# Designing a minibinder for a short chain dehydrogenase

Burying a nonpolar surface releases ordered water, but burying a polar group costs energy unless it finds a new partner. This site on a short chain dehydrogenase from Pseudomonadota poses both problems, with hydrophobic helix faces, a strand and scattered charges side by side. All structures and binding outcomes here come from computation, not measurement.

Target sequence: MMSIIISRIYGATKAFVLFLSQGLSLELAPQGVYVQAVLPAATRTEIWQRSGTDINTISALMEVGELVDAALVGFDRREPVTIPPLYDIEQWGAYQTARQAMLLGFAQEHAAERYRIISE

Starting binder, 91 residues: MSEREPEPGAIIVELAEGMDPAEVLEAFRRRLRERPGALPFVLRASAANPARTLRGVERIKRIIASLSPEERRRLVEEGNAGEYLLELADD

In silico complex, binder last:
């Protein structure tokens, strides 16, 4: 993740949707239901009014039709997460893989050795 | 490899501030009616109202559980997905 978490002040809401979608995907998989999360960029209303120039309008805005088209391209590819404004998709893929691997390791009864105070 | 058509799916969409939910929903409806092999349930997710989001998910699960694979195919082929675009429209 992404400079996306921070770039438009929407990181917390995107994190909610990511975790919700992952949980739902796991729950619905036995029923054969694919779940896709779609995370858009910031809107033009908030950013360009405060910043006042073309740069924020160009970099921050996406028309509704473009958003929906991108979502459906991701749908056809069976992407679990589609982030239409994210141009560097390889970094997202690496992040997602690492995140999934970490989640599998959280079901431990004891802290990792590196946090144990005494014996090794 | 025999997977030619998408299976039924749920699209969980976060709407950015300033996006009109009705406009987004209509854009989805228009495109989905033209797409064979899609049975999407489009749900608006919001951190500000997680209980509503979860209720929408439970409704989607109940509808899907009530459908046989053949019924799912028919709904996709007939373009009736619009009947299941519930939480985006009711925001």
């Amino acid at each position: 993740m992404m400079s996306i978490i921070i770039s438009r002040i929407y990181g917390a809401t995107k994190a909610f949707v990511l975790f919700l979608s992952q949980g739902l995907s796991l729950e619905l998989a036995p029923q054969g239901v694919y779940v896709q999360a779609v995370l858009p960029a910031a809107t033009r209303t908030e950013i360009w009014q405060r910043s006042g120039t073309d740069i924020n309008t160009i970099s921050a805005l996406m028309e509704v039709g473009e958003l929906v088209d991108a979502a459906l391209v991701g749908f056809d590819r069976r992407e679990p997460v589609t982030i239409p404004p994210l141009y560097d998709i390889e970094q997202w893929g690496a992040y997602q893989t690492a995140r999934q691997a970490m989640l599998l390791g959280f079901a431990q009864e004891h802290a990792a050795e590196r946090y144990r105070i005494i014996s090794e | 490899m025999s997977e030619r058509e998408p299976e039924p799916g749920a699209i969980i969409v976060e709407l950015a501030e300033g996006m009109d939910p009705a406009e987004v929903l209509e854009a989805f409806r228009r495109r989905l009616r033209e797409r064979p092999g899609a049975l999407p349930f489009v749900l608006r997710a919001s951190a500000a109202n997680p209980a509503r989001t979860l209720r929408g998910v439970e409704r989607i699960k109940r509808i899907i559980a009530s459908l046989s694979p053949e019924e799912r195919r028919r709904l996709v082929e007939e373009g009736n997905a619009g009947e299941y675009l519930l939480e985006l429209a009711d925001d």

The binder lays its first strand along target Y34 to V38, with helices on either side. Each step mutates the parent, meaning the best design so far, and is compared with it.

## Step 1

With I12→G/E17→D, predicted binding is unchanged, and the starting design remains the parent. Binder position 12, in the first strand, keeps its backbone hydrogen bonds to target Q36 and V38, which require no side chain. Loop residue 17 only grazes the target near T43 with either acid.

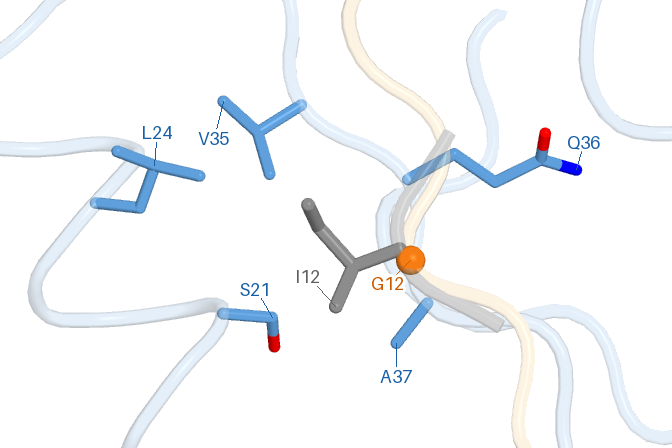
I12→G, with the old side chain in gray, the new residue in orange and target S21, L24, V35, Q36 and A37 in blue. Dashes in these pictures mark polar contacts in a single prediction; the text goes by what most predictions agree on, which may be fewer bonds.

## Step 2

R31→K/T53→Q leaves predicted binding unchanged. In the binder's first helix, lysine preserves the positive charge and the salt bridge to target D69, and still lies against V68 and L72. In the second helix, binder Q53 reaches target F16, while binder A47 loses contact with target T13 and F16.

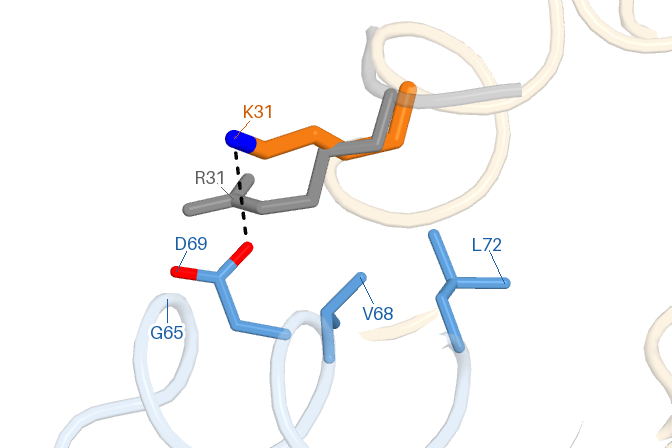
R31→K beside target V68, D69 and L72.

## Step 3

The mutation K61→V is computed to be neutral. Lysine, in the binder's second helix, forms a salt bridge with target E27, whereas the short valine merely brushes L28. This ion pair seems dispensable, perhaps because water solvates the separated charges about as well.

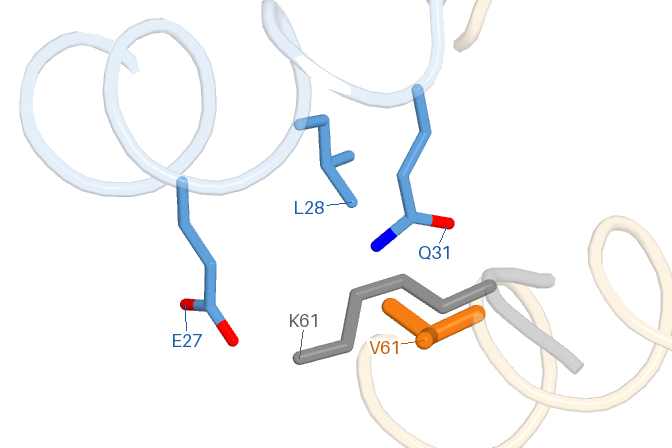
K61→V near target E27, L28 and Q31.

## Step 4

Predicted binding is unchanged by G18→T/A27→Y. On the binder's first helix, alanine touches target V68, and tyrosine extends that contact to V64 and G65. Binder R31 and L32 lose some packing, however, which may offset the gain. Loop residue T18 finds no lasting partner.

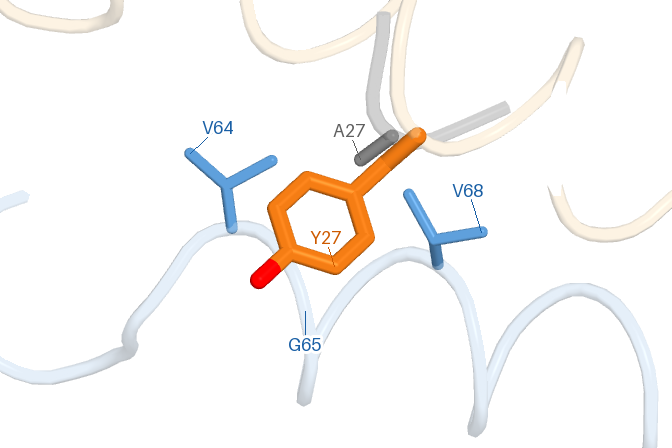
A27→Y against target V64, G65 and V68.

## Step 5

F28→M/R35→W is computed to be unfavorable and is discarded. The ring of binder F28, in the first helix, spans target V68, A71 and L72, but flexible methionine reaches only V68. In the following loop, tryptophan rests on target L72 and D76 without replacing arginine's salt bridge to D76. Either loss could be responsible.

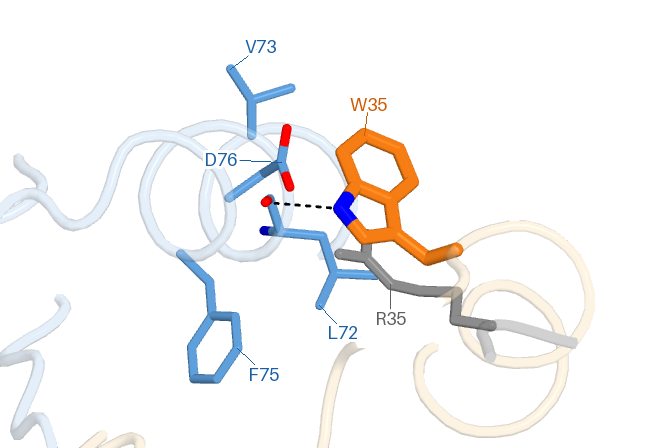
R35→W next to target L72, F75 and D76.

## Step 6

For I12→L/A16→R, predicted binding is unchanged. Leucine keeps the strand pairing and adds packing against target L20, S21 and L24. In the binder's loop, arginine touches target Y10 and P40, hydrogen bonds to T13 and forms a salt bridge with E46. A richer set of contacts need not mean better predicted binding.

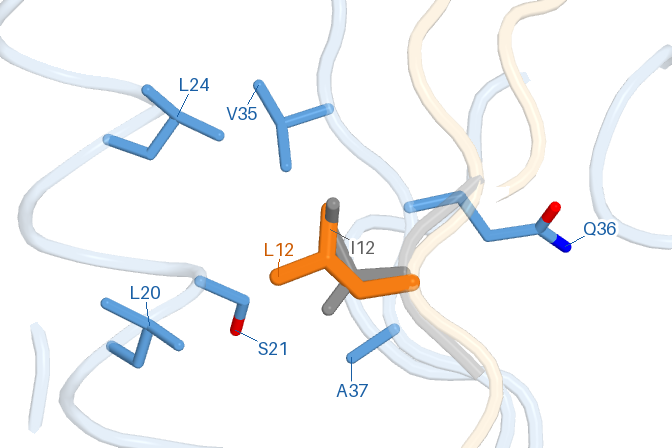
I12→L facing target L20, S21 and L24.

## Step 7

E7→K is computed to be neutral. Glutamate, in the loop before the binder's first strand, only skims target G32 and R78, and lysine skims G32 alone. With so little contact, even a charge reversal appears to matter little.

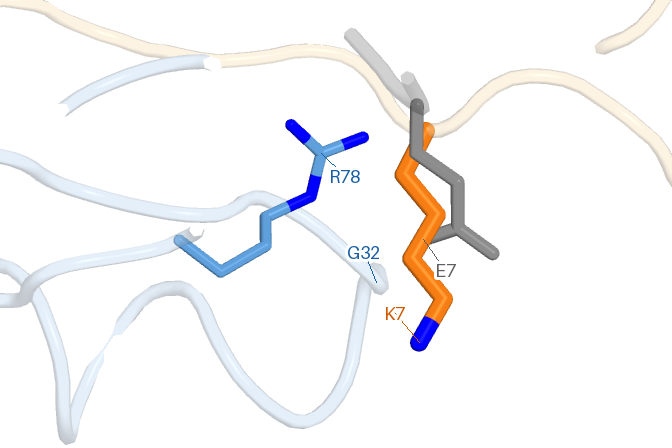
E7→K near target G32 and R78.

## Step 8

After I11→L, predicted binding is again unchanged. Both isomers offer target F75 a hydrophobic surface from the binder's strand, and leucine also touches Q36. The position apparently accepts either branching pattern.

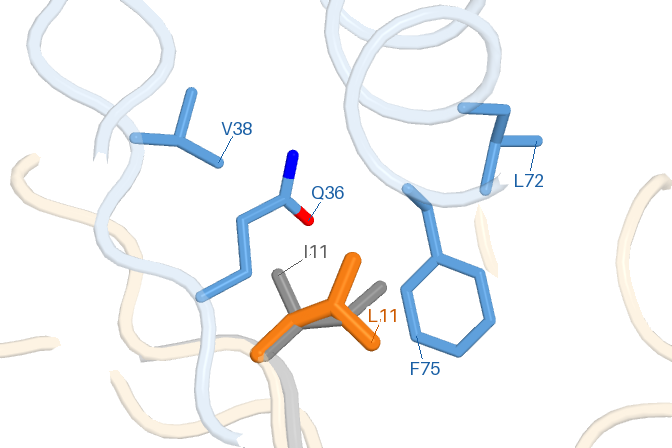
I11→L beside target Q36 and F75.

## Step 9

The pair A10→D/A47→V is computed to be neutral. Aspartate, in the binder's strand, forms a salt bridge with target R78 and contacts Y34 and F75. The pose shifts and the strand pairing rearranges, so that binder I11 takes over hydrogen bonding to target Q36 and turns from F75 toward L24 and V35. In its loop, binder V47 covers target T13 and F16 as alanine does.

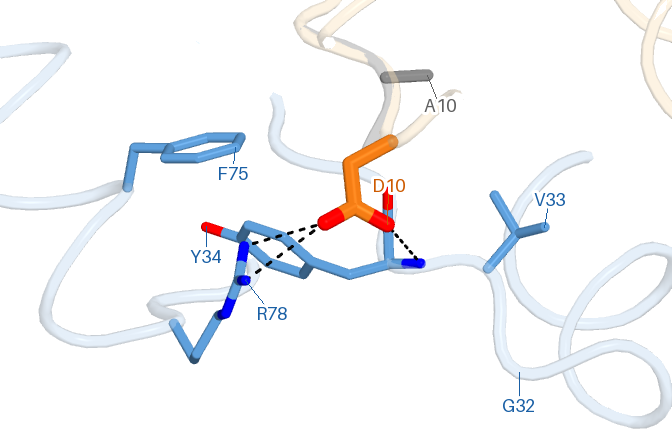
A10→D with target Y34, F75 and R78.

## Step 10

V24→L/R31→Y reduces predicted binding and is not kept. Both positions lie in the binder's first helix. Tyrosine still packs against target V68 and L72 but cannot form a salt bridge with D69. Leucine loses valine's close fit to target V64, and binder F28 loses target L72. Since lysine is tolerated at 31, the missing charge is a plausible cause, but so is the disturbed packing.

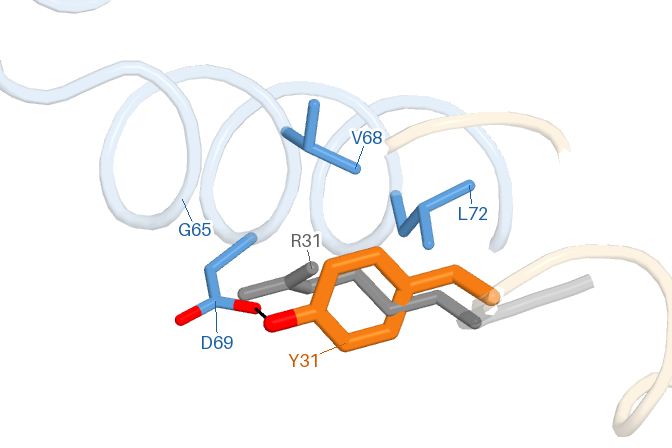
R31→Y beside target V68, D69 and L72.

## Step 11

E7→R leaves predicted binding unchanged. The new loop residue makes a hydrogen bond to target R78 through its own backbone. As with lysine, a positive charge here seems neither to help nor to hurt.

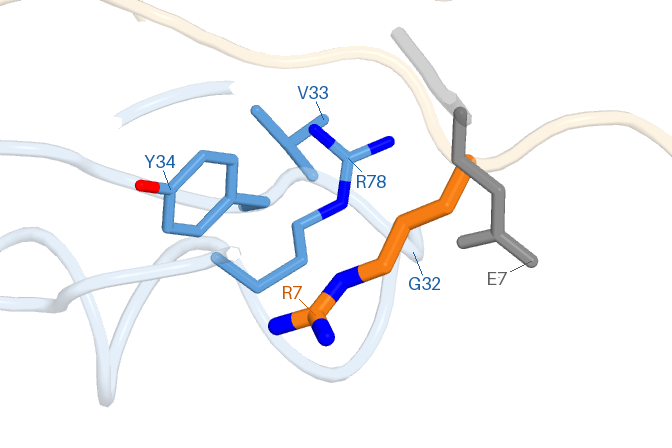
E7→R near target G32, Y34 and R78.

## Step 12

L15→F is computed to be neutral. This loop position just after the binder's strand has no sustained contact with the target before or after, so the ring presumably has nothing to bury itself against.

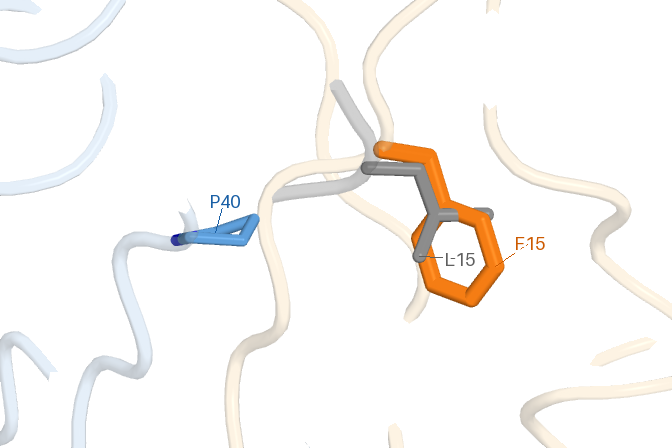
L15→F near target P40.

## Step 13

With A10→V/L15→E, predicted binding is improved, and this design becomes the parent. Valine keeps the backbone hydrogen bonds to target Y34 and Q36, while glutamate makes no lasting target contact. Binder E14 gains target L39, but other contacts are lost, so the contacts do not explain the gain. Valine's preference for strands may help, as may a charge at an apparently exposed loop position. Neither mutation is tested alone.

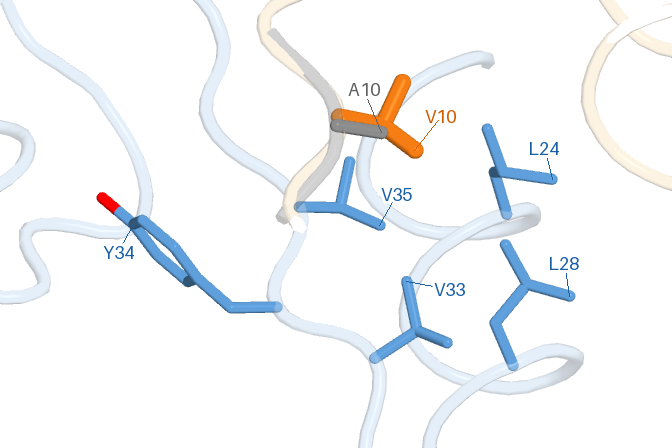
A10→V among target L24, L28, V33, Y34 and V35.

## Step 14

I12→V/E17→D leaves predicted binding unchanged from the new parent. Binder I12 now packs against target S21 and V35, and the smaller valine gives this up while keeping the backbone bonds. Together with glycine and leucine, this suggests that the main chain does the work at 12. Binder D17 stays at the fringe, near target T43.

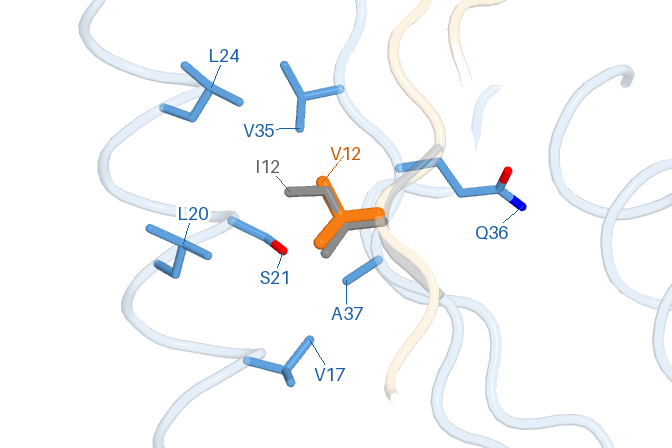
I12→V facing target S21, V35 and Q36.

## Step 15

G9→H/F28→Y is computed to be neutral. Histidine gives the binder's strand new packing on target Y34 and F75 and a hydrogen bond to R78, while binder E7 loses the salt bridge it makes with that arginine in this parent. Tyrosine loses target A71 but still spans V68 and L72, so an aromatic ring may preserve most of what position 28 supplies.

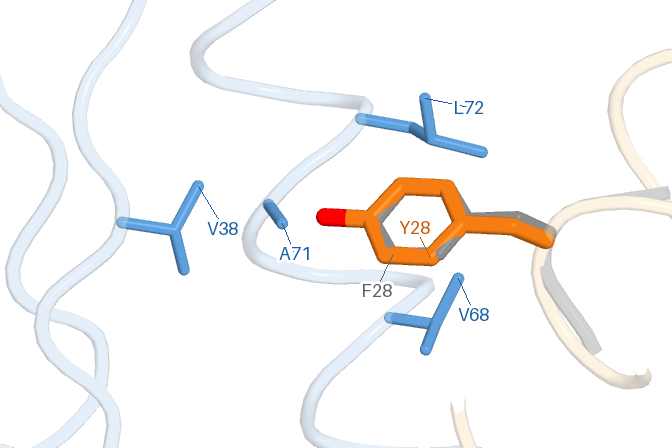
F28→Y against target V68, A71 and L72.

## Step 16

F28→Q/L54→G sharply reduces predicted binding and is dropped. Polar glutamine touches only target V68, losing A71 and L72 just as methionine does. Binder L54 has only marginal contact with target L20, but glycine may loosen the second helix, and nearby binder P50 does lose target F16. Both mutations could contribute.

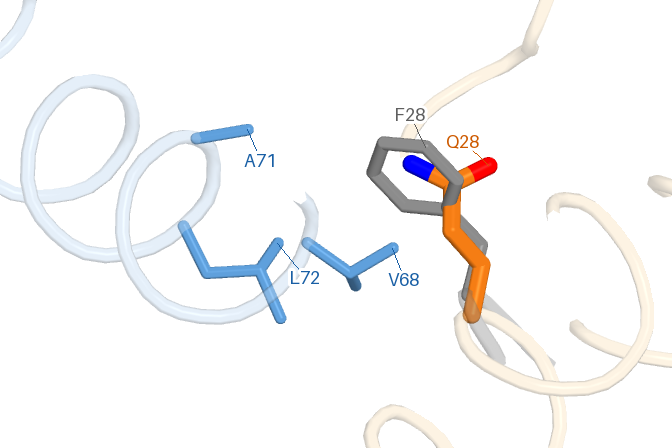
F28→Q beside target V68, A71 and L72.

## Step 17

P8→I is computed to be favorable and is carried forward. At the start of the binder's strand, proline packs against target V33 and hydrogen bonds to Y34, but it has no backbone NH to donate. Isoleucine gives up that packing and bonds to the backbones of both G32 and Y34, so the likely benefit is a longer strand pairing. Binder R72, in the third helix, also gains hydrogen bonds to the backbone of target Q31 and G32.

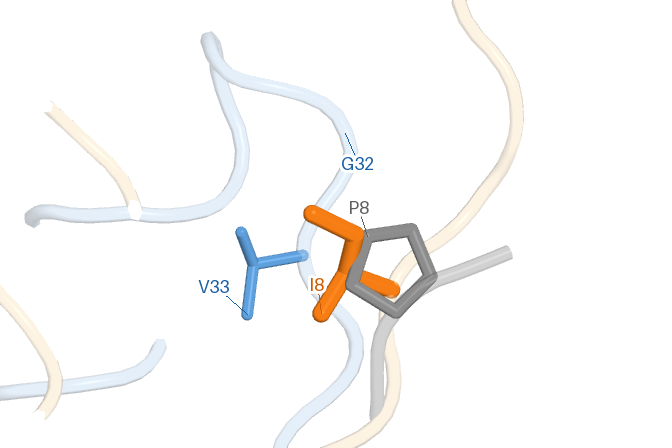
P8→I next to target G32 and V33.

## What the predictions favor

The best design carries P8→I/A10→V/L15→E. Its predicted binding is greatly improved over the start, and its interface is modelled with confidence.

Final sequence: MSEREPEIGVIIVEEAEGMDPAEVLEAFRRRLRERPGALPFVLRASAANPARTLRGVERIKRIIASLSPEERRRLVEEGNAGEYLLELADD

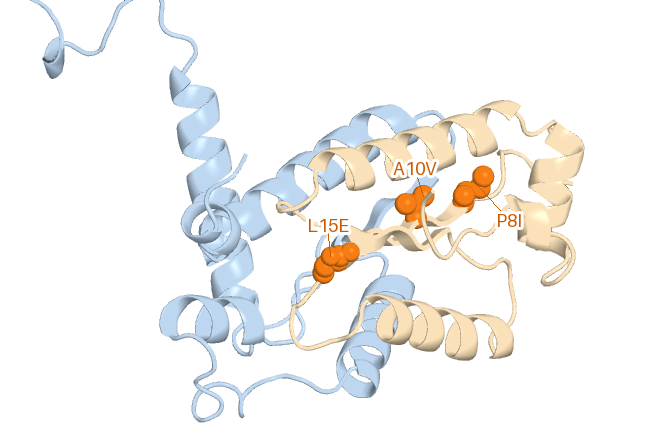
The final complex, with the target in pale blue, the binder in pale orange and the side chains that differ from the start as orange spheres.

The predictions favor a continuous strand pairing, with binder positions 8, 10, 12 and 14 bonded to the target backbone from G32 to V38. Isoleucine is preferred to proline at 8, and valine at 10 is favored in combination with glutamate at 15. Position 12 tolerates side chains large or absent, and either isoleucine or leucine at 11 covers target F75.

On the binder's first helix, the predictions favor an aromatic ring at 28 over target V68 and L72, valine at 24 against V64, and a positive charge at 31 facing D69. Binder R35 adds a salt bridge to target D76. The second helix covers target F16, L20 and L24, although its salt bridge to E27 appears optional.

The changes to avoid are those in the unfavorable pairs: a non-aromatic residue at 28, leucine at 24, loss of the charge at 31 or 35, and glycine at 54. None is tested alone, so each warning is provisional. Extra side-chain contacts from binder positions 9, 16 and 27 bring no predicted gain in the combinations tried.